Client: The target is an archaeal cytidyltransferase-like domain-containing protein.

Target sequence: MNEKGKILRDLRRSRVSLQPVSKVFPFSFKNVICGGTFDMLHEGHRFFLGKSITYAKENLTIGVTSDRYVSKFKKVKTQPYIVRAYNVRRFVRKRALFKNINIKIIQINDFLGPLKSDRRKYLLIVTPDMVEKVVAINLLRRRSSLPEVYAVFIPFLKNSTGKRFSSTRIRLLEKVGGAGGI

Starting minibinder: DDNEAFEKIIFLIADFIAKIRQYEDKDPIEELKKFREEIIEKMKKNKMSKEDAEELLMFLDYVENRAKEFKKQ

In silico complex, binder last:
Amino acid sequence: MNEKGKILRDLRRSRVSLQPVSKVFPFSFKNVICGGTFDMLHEGHRFFLGKSITYAKENLTIGVTSDRYVSKFKKVKTQPYIVRAYNVRRFVRKRALFKNINIKIIQINDFLGPLKSDRRKYLLIVTPDMVEKVVAINLLRRRSSLPEVYAVFIPFLKNSTGKRFSSTRIRLLEKVGGAGGI
Amino acid sequence: DDNEAFEKIIFLIADFIAKIRQYEDKDPIEELKKFREEIIEKMKKNKMSKEDAEELLMFLDYVENRAKEFKKQ
């Protein structure tokens, strides 16, 4: 299946509102947004960010959660925001070196980030666990008379044992002295 | 303001169910019931409009139905 066929299939799985979402999705989209914590950047994160770059025609906004957000909503220790954001910036600059798009990395303190008020139409890149959050985002955007987002669900990348890449697992392996690659 | 309270509650519901999806044996029904009770209490105390409460309750119904569908897989 070619990349265009994968994109169209992903769009059909979108659960973005109580109203019908367009069944036709362009190969790339003018304004793309994604977000995450990106703690201890691993292959799963790189796959997700790479797909986000692929979908972006002009603008890619990447929200990186603040340390305040992490302490409030995550129950695990993470790298400081400045480290997490630096690692993301370094990767995306390298991955998008020859793609003419504007990449903006922003700190976010909630799950909406700029989607709370930005009047542009966005393609939101998410993982499958985010379906209800996408619906919530579009309910909030409709209440504010903002265009609903389209969503593309990027599957979790799995290692050879069928398990997701995980910063928690990487930390555990480093503490035990096993520096196994994922 | 009223929109801020709506936003906070809908986010907490959405965040809760996203976390539970990572644990296959978790049943979210008791926690979803707590959210429902909180919304109804806020409406009764005039801390949330009837329209906002109804929309959040519809969202809760959506979330609950999806949780039931997920468990059948």

Consultant: Every structure and outcome here is predicted, not measured.

Client: The first trial changes binder F to I at position 6, A to V at 18 and E to K at 55. Does binding improve over the template, meaning the best design so far?

Consultant: No, predicted binding declines. In the template, F6 rests against target L140 and R143, E55 forms a salt bridge with R143, and A18 grazes target D129 and K133. The variant cannot be placed reliably. Lysine may repel R143, but no replacement is isolated.

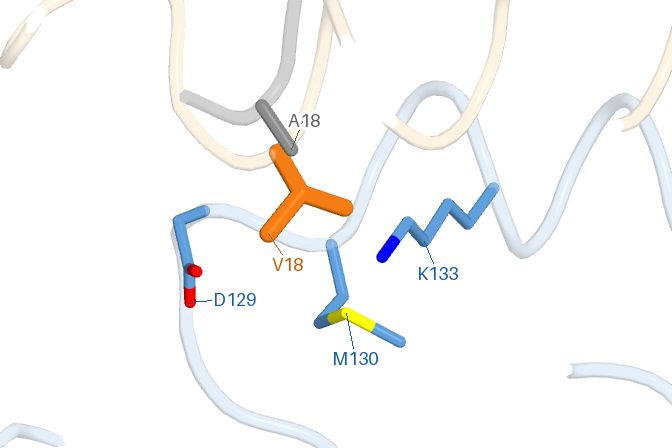
A to V at 18, overlaid on the earlier pose, with the old side chain gray, the new orange, and target D129, M130 and K133 blue. Only one of the repeated predictions is pictured each time, with dashes for its possible hydrogen bonds; only those that persist from model to model count as bonds in the text.

Client: For tighter binding, is R to Q at 21, Y to H at 23 and Y to L at 62 worth synthesizing?

Consultant: Likely yes; predicted binding is far better, and this becomes the template. On helix 1, position 21 trades a salt bridge with target E132 for a hydrogen bond to the D129 backbone. Loop position 23 gains contact with target K75. On helix 3, L62 keeps tyrosine's contact with target V135 and adds D10 and E132. The pose shifts, perhaps because smaller side chains let the helices settle differently, though credit belongs to the combination.

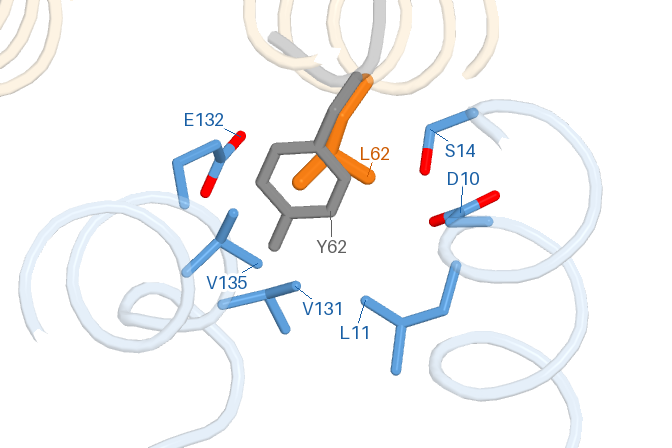
Y to L at 62, with the old binder overlaid on the new pose, near target D10, E132 and V135.

Client: Does D to Y at position 2 improve recognition?

Consultant: No, predicted recognition worsens. Both residues, at the start of helix 1, only brush target R143, so the contacts don't explain the decline.

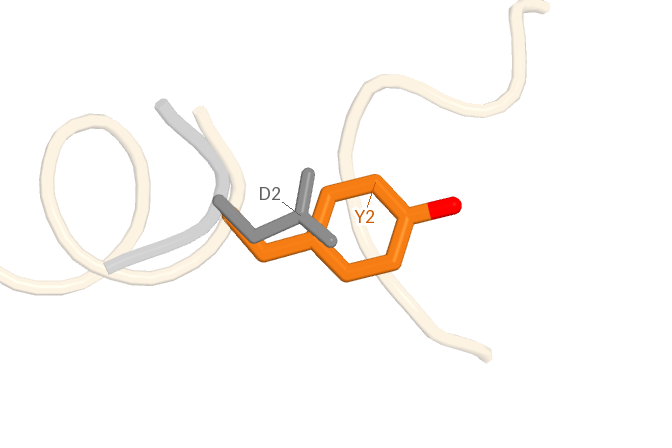
D to Y at 2, with no target residue close enough to draw.

Client: Is binding worse or better with F to N at position 59?

Consultant: Far worse, by prediction. F59, on helix 3, lies against target E132, V135, A136 and L139; with asparagine, no dependable pose emerges. A small polar amide probably cannot cover this largely hydrophobic patch.

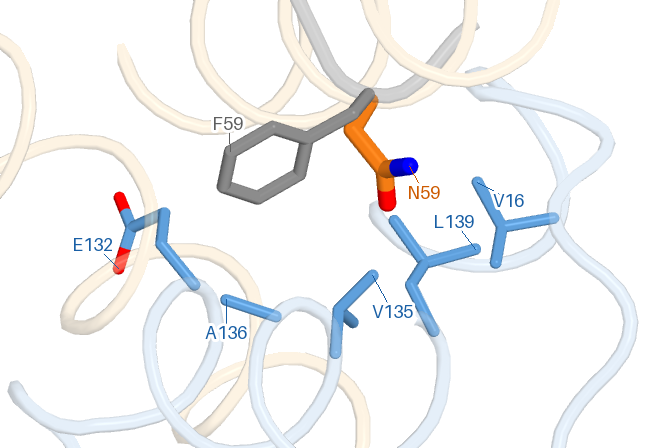
F to N at 59, overlaid on the earlier pose, near target V135, A136 and L139.

Client: True or false: with D to E at 2, K to S at 19 and M to Y at 58, the binder falls behind the template.

Consultant: True; it is predicted to bind far less well. In the template, D2 and K19 skim target R143 and F73 respectively, while M58 meets target R15. The variant's placement is uncertain. A rigid ring may fit poorly at 58, but any of these replacements could contribute.

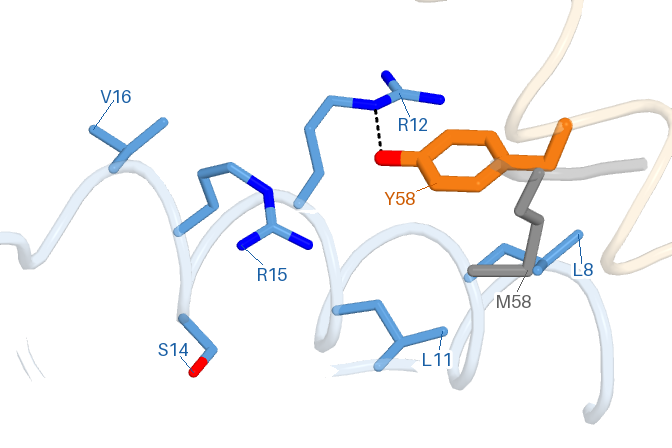
M to Y at 58, near target L11, R12 and R15.

Client: Compared with the template, does M to R at position 58 improve binding?

Consultant: Yes, predicted binding improves, and R58 joins the template. Like methionine, this helix 3 arginine lies against target R15. That doesn't explain the gain, particularly as both arginines are positive.

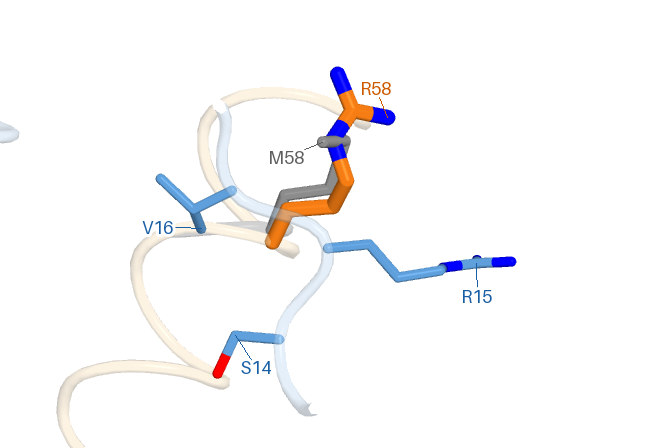
M to R at 58, near target S14, R15 and V16.

Client: Is a variant with A to G at 18, E to G at 55 and R to L at 66 worth making?

Consultant: No, it is expected to bind far worse. Position 18 loosens its contact with target F73. Position 55 loses a salt bridge to target R142 and most contact with L139. R66 had salt bridges to target D10 and E132, contact with V131 and a hydrogen bond to the P128 backbone; leucine only touches E132. Lost charge pairing and glycine's tendency to weaken helices may both matter.

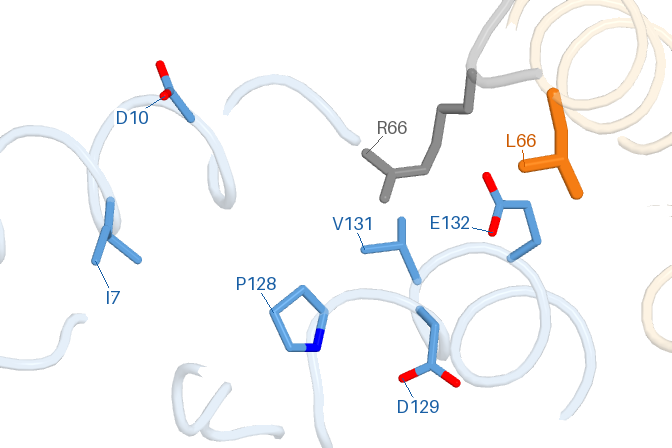
R to L at 66, near target D10, P128, V131 and E132.

Client: Does A to T at position 18 confer improved recognition?

Consultant: Yes, modelled recognition improves, and T18 enters the template. Threonine keeps alanine's contact with target F73 and adds a hydrogen bond to K133, so its methyl and hydroxyl plausibly suit this mixed site. Elsewhere, binder E7 gains a salt bridge to target K116, while R58 eases away from target R15.

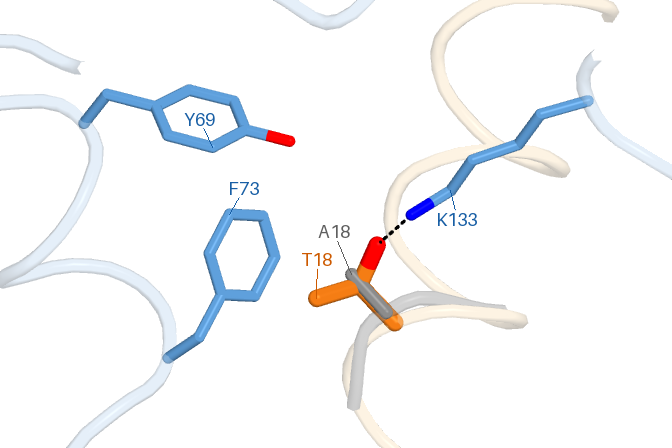
A to T at 18, near target Y69, F73 and K133.

Client: Is binding worse or better with F to M at 6, D to E at 52 and E to R at 69?

Consultant: Far worse, as computed. Position 6 keeps target R143 but loses L140, while 52 retains its salt bridge to R143. Position 69 swaps a salt bridge with target R9 for one with D10, putting positive charge near R9 and R13. Repulsion and reduced packing are both plausible causes.

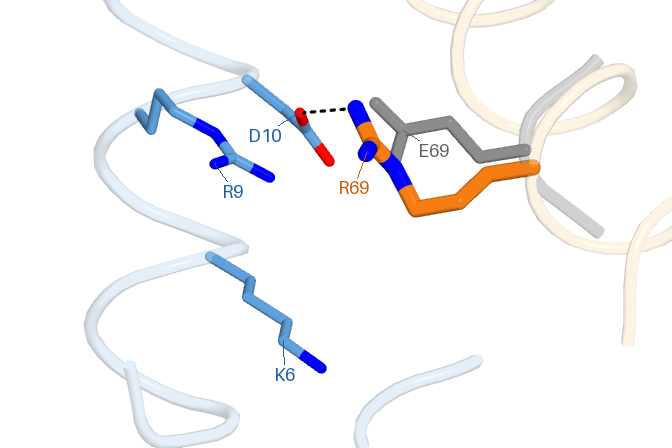
E to R at 69, near target K6, R9 and D10.

Client: True or false: A to Q at 14, T to Y at 18 and F to Y at 59 leave binding weaker than the template's.

Consultant: True, predicted binding is weaker. Q14 keeps target F111 and adds A136. Y18 stays against target F73 but loses the K133 hydrogen bond. Y59 preserves phenylalanine's contacts and adds a hydrogen bond to the target's E132 backbone. The lost bond or the extra bulk may outweigh these additions.

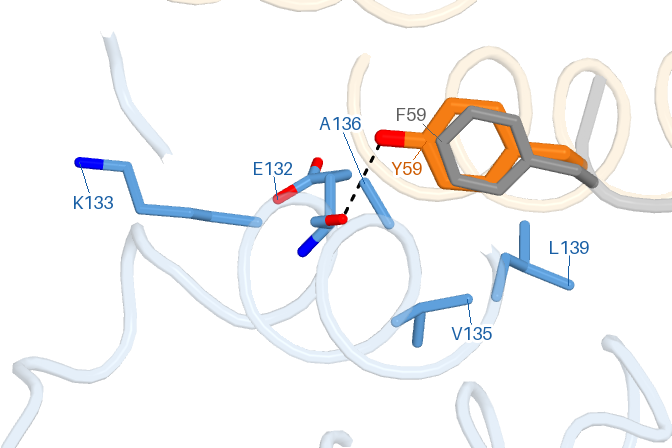
F to Y at 59, near target E132, V135, A136 and L139.

Client: Does D to R at position 2 improve on the template?

Consultant: No, predicted binding is on a par, so the template stays. Arginine, like aspartate, hardly reaches target R143, suggesting that charge matters little here.

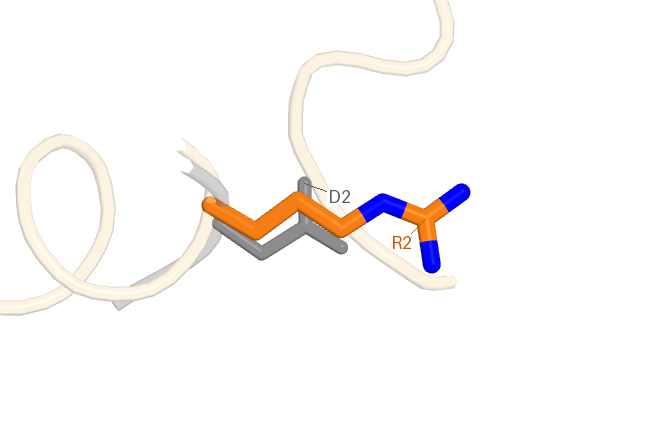
D to R at 2, with no target residue within drawing range.

Client: Is E to W at 7, F to V at 11 and F to H at 59 worth synthesizing?

Consultant: No, predicted binding is far worse. W7 touches target L112, K116 and L140 but gives up the K116 salt bridge. V11 keeps target D110 and F111 but loses L112. H59 has the same neighbours as phenylalanine, though its more polar ring may suit them less. Their individual costs cannot be separated.

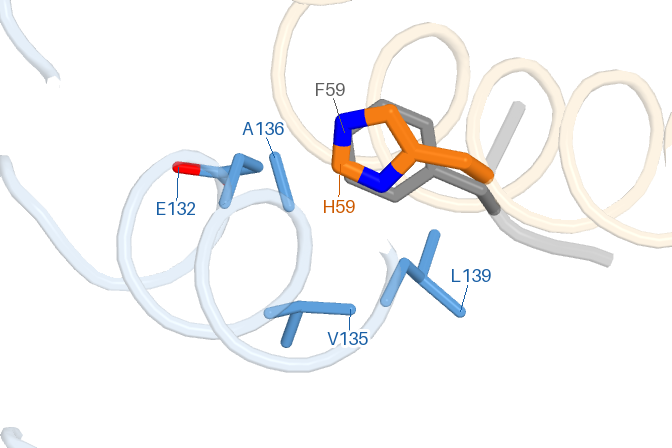
F to H at 59, near target E132, V135, A136 and L139.

Client: Does recognition improve with A to V at 5, E to A at 7 and Q to G at 21?

Consultant: No, computed recognition worsens greatly. Position 5 makes no lasting contact either way. A7 loses the salt bridge to target K116, and G21 the hydrogen bond to target D129. Binder R66 also loses its salt bridge to target D10 and its contacts with P128 and V131, suggesting these polar interactions support one another.

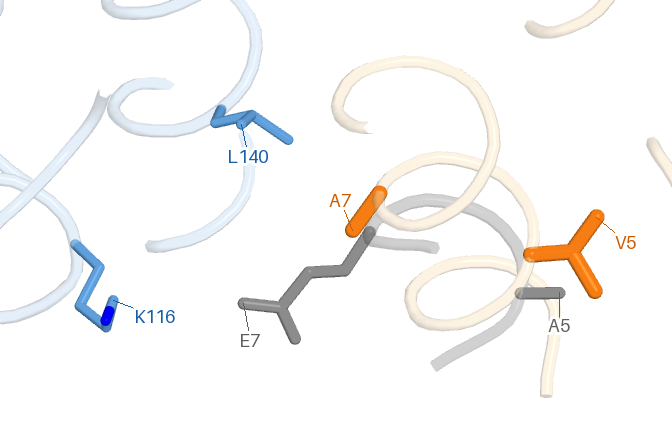
E to A at 7 and A to V at 5, with target K116 and L140.

Client: Is binding worse or better with F to L at 11, E to L at 55 and R to V at 58?

Consultant: Worse, in the prediction. L11 still meets target D110, F111 and L112. L55 loses the salt bridge to target R142 and scarcely reaches L139, while V58 drops an already faint contact with target R15. The lost salt bridge is a plausible cause, though not isolated.

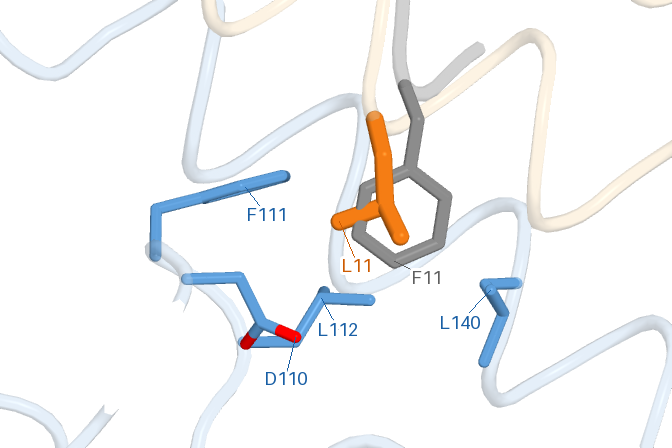
F to L at 11, near target D110, F111 and L112.

Client: True or false: with E to G at position 24, the binder no longer matches the template.

Consultant: False; it is predicted to bind about as well, and the template stays. This loop glutamate only grazes target F73 and K75, so glycine, with no steady contact, probably sacrifices little. Binder D2 gains a salt bridge to target R143 without evident benefit.

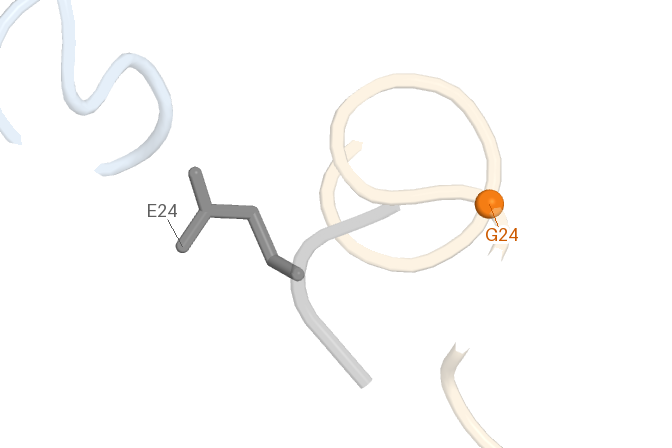
E to G at 24, with the old binder overlaid on the new pose and no target residue near enough to draw.

Client: Which design is best overall?

Consultant: The one carrying T18, Q21, H23, R58 and L62. It has a confidently modelled interface and is predicted to bind far better than the start.

Final sequence: DDNEAFEKIIFLIADFITKIQQHEDKDPIEELKKFREEIIEKMKKNKMSKEDAEELLRFLDLVENRAKEFKKQ

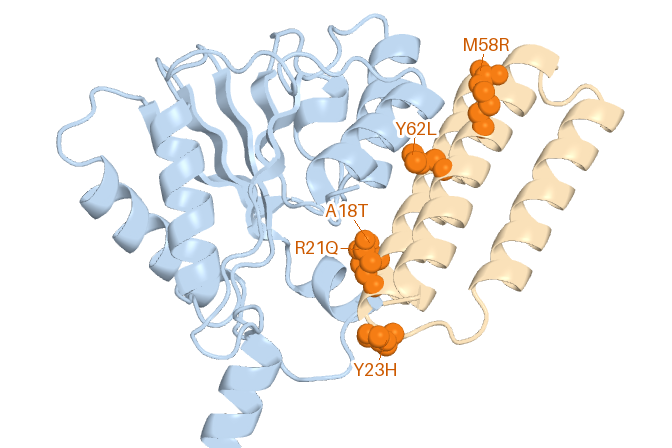
The final complex, target pale blue and binder pale orange, with side chains that differ from the start as orange spheres.

Client: What does this target want from a binder?

Consultant: The predictions favor hydrophobic packing from helices 1 and 3: F59 against target V135, A136 and L139, L62 against target V135, F6 and I10 against target L140, and F11 against target F111 and L112.

Around that core, they favor complementary charges: acidic side chains at binder 7, 52, 55 and 69 for target K116, R143, R142 and R9 respectively, and arginine at 66 for target D10 and E132. Neutral polar T18 and Q21 supply hydrogen bonds to target K133 and D129. Arginine at 58 helps for unclear reasons.

Single replacements support F59, T18 and R58; the rest relies on contacts and combined trials. The predictions argue against asparagine at 59 and tyrosine at 2 and, less certainly, against stripping or reversing the paired charges.